Designing an antibody Fv against a DUF167 domain-containing protein

The binder covers a surface of this Hyphomicrobiales protein made up of a helix, the strands beside it and a short acidic loop. Charged side chains surround a hydrophobic patch of leucines and tryptophan. The structures and all effects on binding described here are computer predictions, not laboratory measurements.

Target sequence: MAGLVLSVRLTPKAAQDRLDCASLEEGGAWRLKARVRAVPEDGKANAALVRLIAEELGVPKSAVGLDAGSRSREKRVRIETTPDRLEHALERLRRLSSAEEREPMRRR

Starting Fv: VH: EVQLVQSGAEVKKPGESLKISCKGSGYKFTISAIGWVRQMPGKGLEWMGIIYPLFGFTRYSPSFQGQVTISADKSISTAYLQWSSLKASDTAMYYCARPQELYDPEWFWGQGTLVTVSS VL: DIQMTQSPSSLSASVGDRVTITCRASQSDGSSINWYQQKPGKAPKLLIYATSNLASGVPSRFSGSGSGTDFTLTISSLQPEDFATYYCQQSKSAPWTFGQGTKVEVK

This is the structural model for those sequences.
Amino acid sequence: MAGLVLSVRLTPKAAQDRLDCASLEEGGAWRLKARVRAVPEDGKANAALVRLIAEELGVPKSAVGLDAGSRSREKRVRIETTPDRLEHALERLRRLSSAEEREPMRRR
Amino acid sequence: EVQLVQSGAEVKKPGESLKISCKGSGYKFTISAIGWVRQMPGKGLEWMGIIYPLFGFTRYSPSFQGQVTISADKSISTAYLQWSSLKASDTAMYYCARPQELYDPEWFWGQGTLVTVSS
Amino acid sequence: DIQMTQSPSSLSASVGDRVTITCRASQSDGSSINWYQQKPGKAPKLLIYATSNLASGVPSRFSGSGSGTDFTLTISSLQPEDFATYYCQQSKSAPWTFGQGTKVEVK
Repeated sequence: MAGLVLSVRLTPKAAQDRLDCASLEEGGAWRLKARVRAVPEDGKANAALVRLIAEELGVPKSAVGLDAGSRSREKRVRIETTPDRLEHALERLRRLSSAEEREPMRRR
Repeated sequence: EVQLVQSGAEVKKPGESLKISCKGSGYKFTISAIGWVRQMPGKGLEWMGIIYPLFGFTRYSPSFQGQVTISADKSISTAYLQWSSLKASDTAMYYCARPQELYDPEWFWGQGTLVTVSS
Repeated sequence: DIQMTQSPSSLSASVGDRVTITCRASQSDGSSINWYQQKPGKAPKLLIYATSNLASGVPSRFSGSGSGTDFTLTISSLQPEDFATYYCQQSKSAPWTFGQGTKVEVK
């Protein structure tokens, strides 16, 4: 098994679901922003975040764990999966970080 | 098991170029960082820099910025340390190391490559 | 960058002695200090990771502790194979800087 930790700034009640602004920090941790349409109540924004990460990084939802945060907008997300799937997820994160321009992801 | 196997000892003259290697096995090379450490004769361990092979992203300690080049070839699971023009002061033992990961917190080290630069 | 200052730089000890080596970080490192043993001509051997965790195959006479900026490696009863040089290392984030080393010599 292999894994990584994401530090996610979550914006609920956004106009769309998307991941933005991935950057690799020192020590191998990733920082990114996420927007979800879901409201922050009853765990709805958290569930939407888990689905969005799983879909965009190409991992099963069961591979995505959400740690309890001290603040509602700052989330620590843990991914535990196979090394091959983690490589694919890291490639997707790299594409987000290599985009110098701020383009919204297009989703159907 | 994680193994890091380095290229053999080198004897060089000042001004010559050199590229030494570190081949990783027993893990997925591309998702891990590889770093380089210098140890001058009778001296301590000095961190030189790191590469993340999947991205080609490198970071150098300030003392080594511009002095060496760190690179990797993902297709053969190999990291490199390279000088364009060696100096006698480059005489040292050089280690590669794989730092901790989320599900493997231990560091793994290559056996070392002795580089001797003398007239 | 976090500088690591080790003390003492050397010490003399006998088999059976309790040996303590300290390491100070220039700023708080949390729980991310490694300790290594090195013998001449050999690669460093990891003893302790994340301040207090014993590495695989390392004897239980080695232990690590500390917090904030002050960290300690302890050998509870020195053995003949423990005469070596010891290094601390900041391992939270690159650059993963080392202390200058502590040589443990035969009394």

HC and LC mark the binder's heavy and light chains, and residues with neither label belong to the target. Numbering is sequential along each chain. Each candidate is built on and compared with the baseline, the best design so far.

At the start, HC K28 forms salt bridges with D84 and E87 on the helix, and HC T30 hydrogen-bonds to E87. CDR-H2 covers the hydrophobic patch, its HC R59 pairs with E26 in the loop, and CDR-H3 lies against the strands.

The first candidate, HC L54→P / HC L102→F, has lower predicted affinity. In the baseline, HC L54 lies along the helix at E87, L90 and E91, and HC L102 rests on G3. Proline shortens the side chain and constrains the backbone, while phenylalanine needs more room. The variant has no reliable modelled pose, so either change could be responsible.

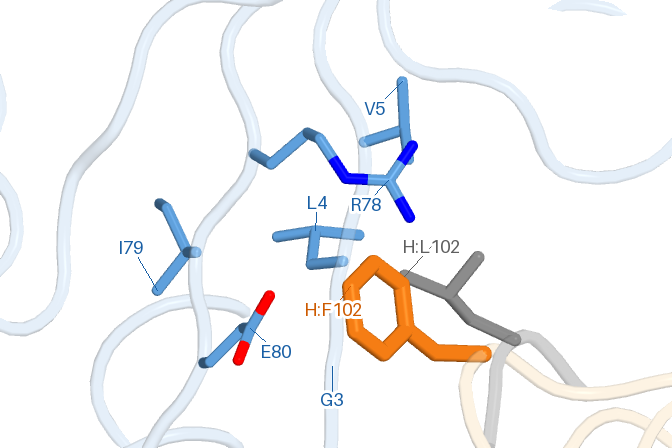
HC L102→F near target G3, V5 and E80, with the old side chain in gray, the new one in orange and target residues in blue. Only one of the repeated predictions is pictured each time, with dashes for its possible hydrogen bonds; the text follows the consensus of the predictions, so the two can differ.

HC L54→F / HC Y103→S scores below the baseline. HC Y103 covers A2, G3 and E80 and hydrogen-bonds to E80, a span serine is unlikely to match. The other mutation puts a rigid ring where leucine meets the helix. The model cannot place this binder confidently, so both explanations remain inferences.

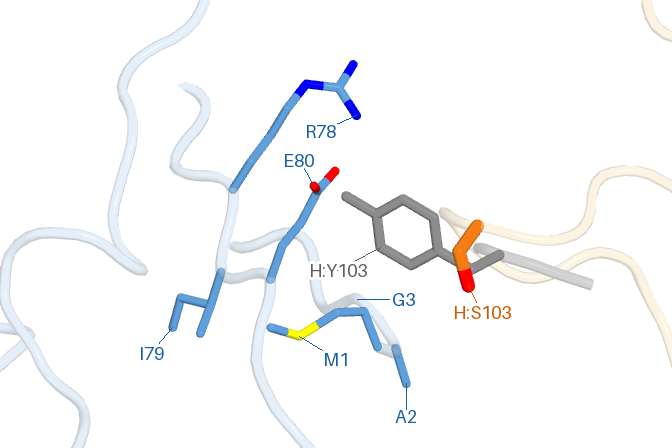
HC Y103→S beside target A2, G3 and E80.

HC L54→H / LC A94→R is predicted to diminish binding. Histidine brings a polar ring toward L90. Arginine might seem suited to E26, which LC A94 only grazes along with G27, but no dependable pose emerges to show such a pairing.

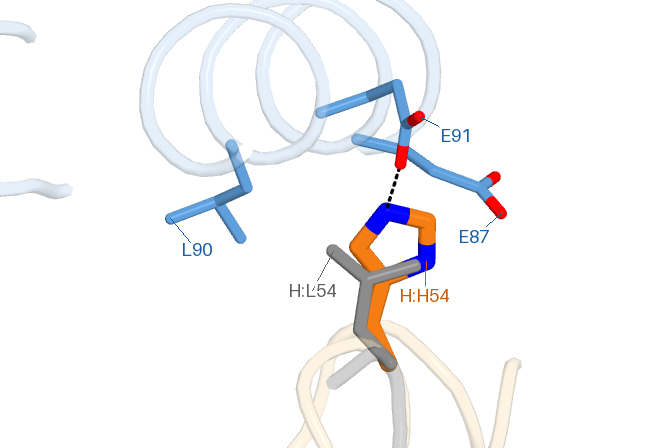
HC L54→H beside target E87, L90 and E91.

HC Y103→F / LC S93→N scores level with the baseline and is not kept. Phenylalanine retains the contacts with A2, G3 and E80 without the hydrogen bond, and LC N93 gives up a faint touch on G27. This suggests that the ring matters more than its hydroxyl.

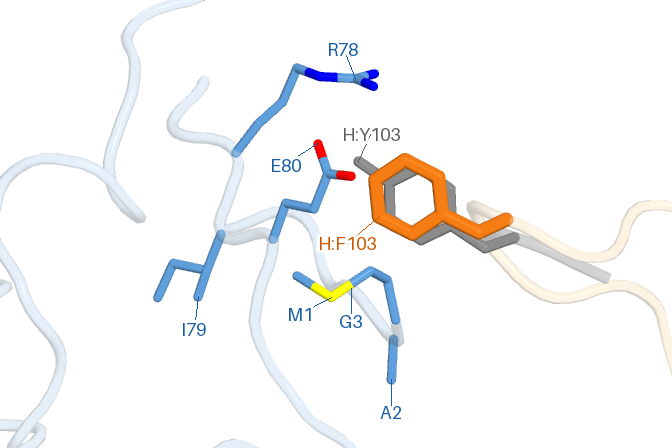
HC Y103→F beside target A2, G3 and E80.

With HC L102→F / HC Y103→G, predicted affinity is lower. Glycine removes the ring covering the strands and loosens the backbone, and a ring one position earlier apparently cannot compensate. No convincing pose is found, and the two effects cannot be separated.

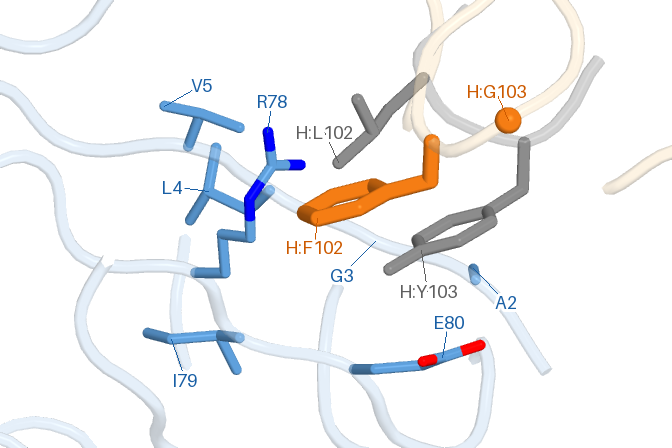
HC L102→F / HC Y103→G near target A2, G3 and E80.

HC F55→L / HC Y103→W is predicted to boost binding and becomes the baseline. HC L55 keeps the phenylalanine's contacts with W30 and R94 but not those with L24 and L90. HC W103 stays on A2 and G3 and trades E80 for L86, which HC I31 now also reaches. Burying this leucine may outweigh the lost hydrogen bond, though neither mutation is tested alone.

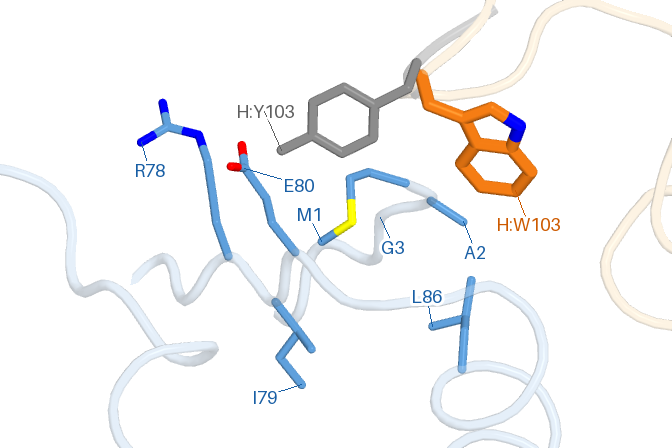
HC Y103→W among target A2, G3, E80 and L86.

HC P99→I / HC D104→L scores below the new baseline. Neither original residue touches the target consistently, and the variant's placement is uncertain, so contacts do not explain the result. Losing a proline and a charge may alter the shape of CDR-H3.

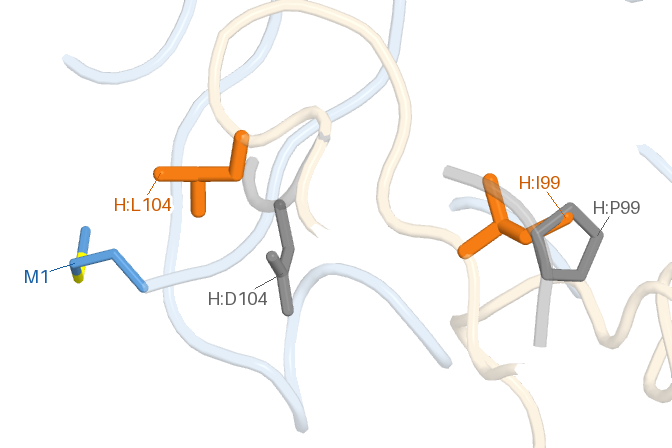
HC P99→I / HC D104→L, with target M1 drawn.

Predicted affinity is higher for HC F57→I / LC A94→N, and both mutations carry forward. Isoleucine contacts L24 as phenylalanine did, while LC N94 only brushes E26. HC R59 gains hydrogen bonds to the backbone of L24 and E25, and HC Y52 loses its hold on G28. The smaller residue at HC 57 may let the loop settle differently against the target.

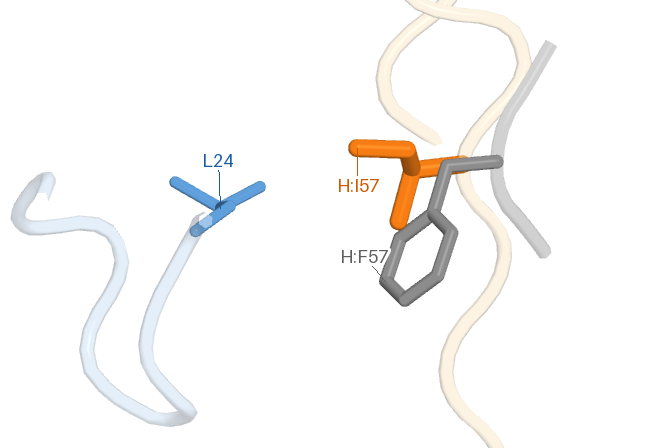
HC F57→I beside target L24.

HC L54→F / HC L55→P scores far below the baseline. These leucines cover E87, L90, E91, W30 and R94 between them. A bulky ring followed by a proline could distort the tip of CDR-H2, although there is no trustworthy pose to confirm it.

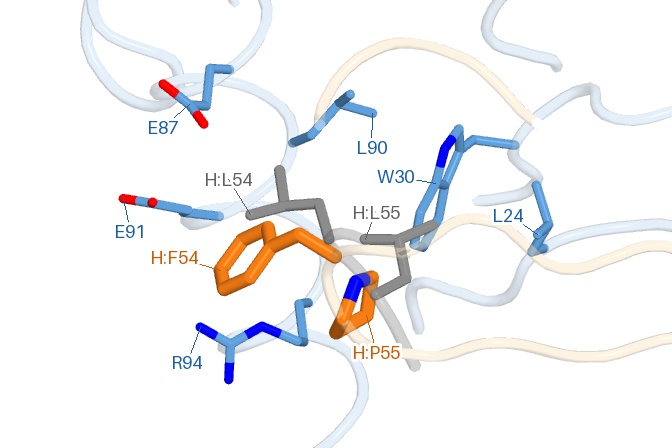
HC L54→F / HC L55→P laid onto the earlier design's pose, near target W30, E87, L90 and R94.

HC Y52→Q / HC E101→Q / LC G30→E scores above the baseline and replaces it. The pose shifts, and HC Q52 lies against W30 and L90, whereas tyrosine met L24. HC L55 adds E91 and a backbone hydrogen bond to R94, and HC S61 hydrogen-bonds to E26. Some contacts go, including HC I31 with E87 and HC L102 with G3. HC Q101 just reaches G3, and LC E30 makes no lasting contact. A slimmer residue at HC 52 may ease the fit, and neutralizing HC 101 may suit this acidic surface, but the credit cannot be divided.

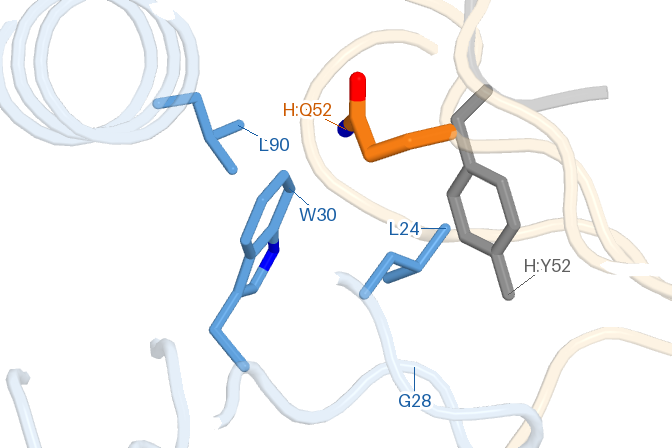
HC Y52→Q among target L24, G28, W30 and L90.

For HC I31→K / LC P95→Q, predicted affinity is much lower. HC I31 sits on L86, so lysine would put a charge against a hydrophobic side chain. LC P95 hardly meets E26 but may hold CDR-L3 in shape. Without a credible pose, either cause is possible.

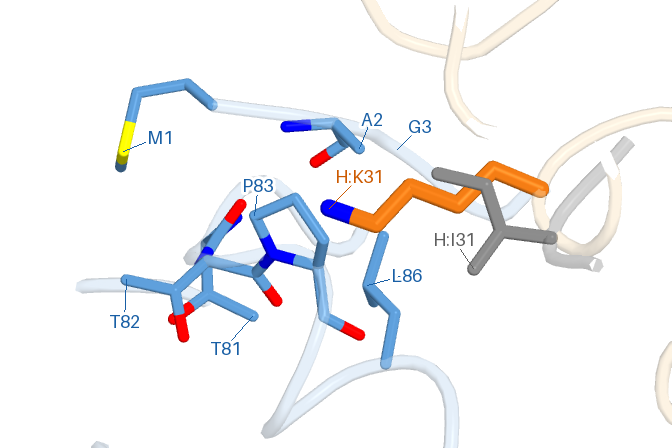
HC I31→K laid onto the earlier design's pose, near target P83 and L86.

HC I50→P / HC R59→Y / LC W96→F is predicted to weaken binding. Tyrosine hydrogen-bonds to E26 but lacks arginine's bond to the L24 backbone. HC P50 leaves G27, and LC F96 loses the tryptophan's contacts with E26 and G27. The binder shifts, gaining contacts with L4, L86 and E87 while HC Q52 and HC L55 come off L90. A looser grip on both loop and hydrophobic patch plausibly explains the decline.

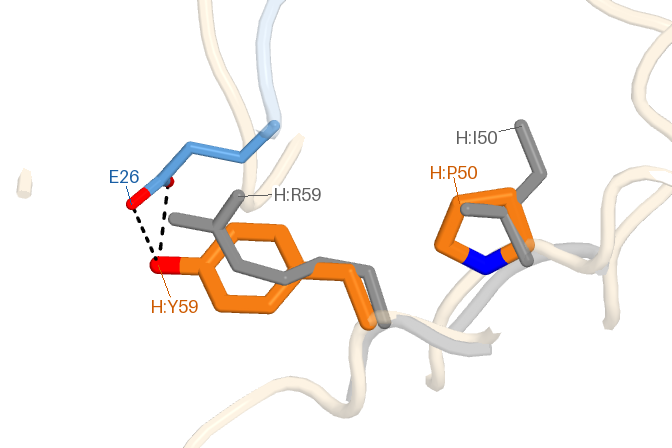
HC I50→P / HC R59→Y near target E26, with the old binder laid onto the new pose.

HC L55→Y / LC P95→K leaves predicted affinity about unchanged, and the baseline stays. Tyrosine keeps E91 and R94 but loses W30, L90 and the backbone hydrogen bond. LC K95 now rests against E26 and LC N94 bonds to the G27 backbone, while HC K28 loses its salt bridge with D84. Gains and losses appear to cancel.

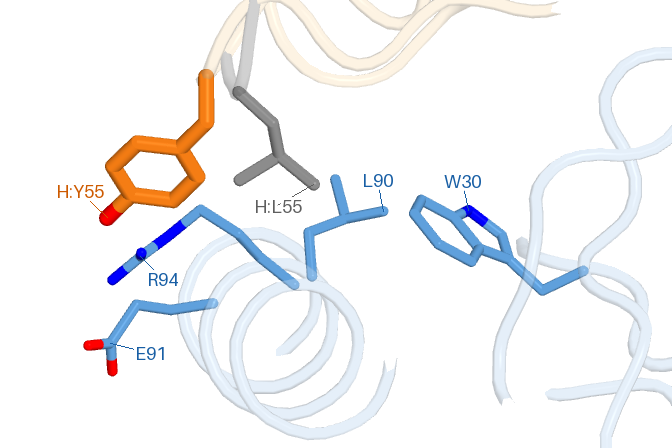
HC L55→Y beside target W30, L90, E91 and R94.

HC T58→S / LC K92→N scores above the baseline and is adopted. Neither old residue has a stable contact, and of the new ones only HC S58 skims L24. HC Q52 gains L24 and HC L102 gains E80, so any benefit is probably indirect.

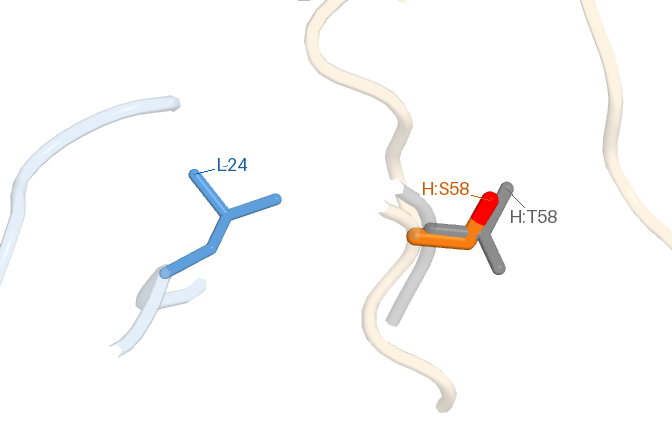
HC T58→S near target L24.

HC T30→S / HC D104→L is predicted to diminish binding. Threonine's hydrogen bond to E87 fades to a glancing touch with serine, perhaps because the methyl group helped orient the hydroxyl. HC L104, like the aspartate, stays off the target. HC I31 gains L90, but HC I50 and HC Q52 lose L24, and HC K28 loses P83. Either mutation may contribute.

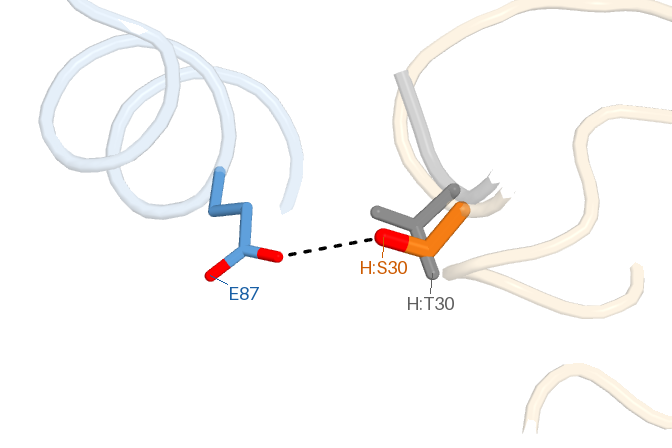
HC T30→S beside target E87.

The best design carries HC Y52→Q / F55→L / F57→I / T58→S / E101→Q / Y103→W and LC G30→E / K92→N / A94→N. Its predicted affinity is far higher than at the start, and its interface is modelled with confidence.

Final Fv: VH: EVQLVQSGAEVKKPGESLKISCKGSGYKFTISAIGWVRQMPGKGLEWMGIIQPLLGISRYSPSFQGQVTISADKSISTAYLQWSSLKASDTAMYYCARPQQLWDPEWFWGQGTLVTVSS VL: DIQMTQSPSSLSASVGDRVTITCRASQSDESSINWYQQKPGKAPKLLIYATSNLASGVPSRFSGSGSGTDFTLTISSLQPEDFATYYCQQSNSNPWTFGQGTKVEVK

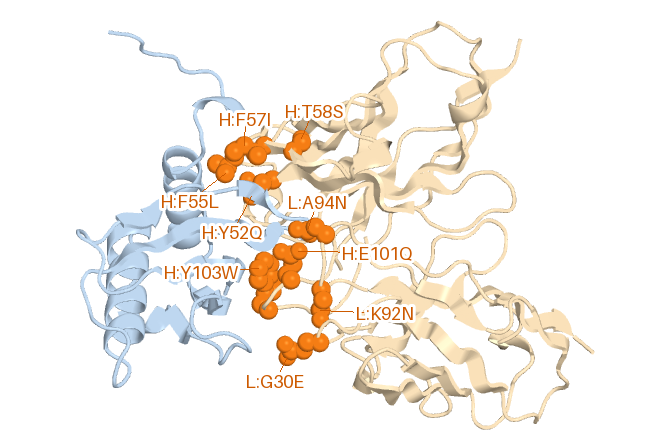
The final complex, with the target in pale blue, the binder in pale orange and side chains that differ from the start as orange spheres.

The predictions favor a binder that covers L24, W30, L86 and L90 with moderately sized, mostly aliphatic side chains: isoleucine at HC 31, 50 and 57, leucine at HC 54 and 55, and glutamine at HC 52. They favor an aromatic ring at HC 103 over A2 and G3, with HC L102 on the neighbouring strand surface. At the acidic edges, the preferred arrangement has HC K28 and HC T30 engaging E87, HC R59 bonding to the L24 backbone, and LC W96 lying against E26 and G27.

Candidates score lower when they replace HC L54 or HC D104, add proline to CDR-H2, shrink HC 103, enlarge HC 102, put lysine at HC 31 or put serine at HC 30. These changes always come with other mutations, so they are reasons for caution rather than isolated effects.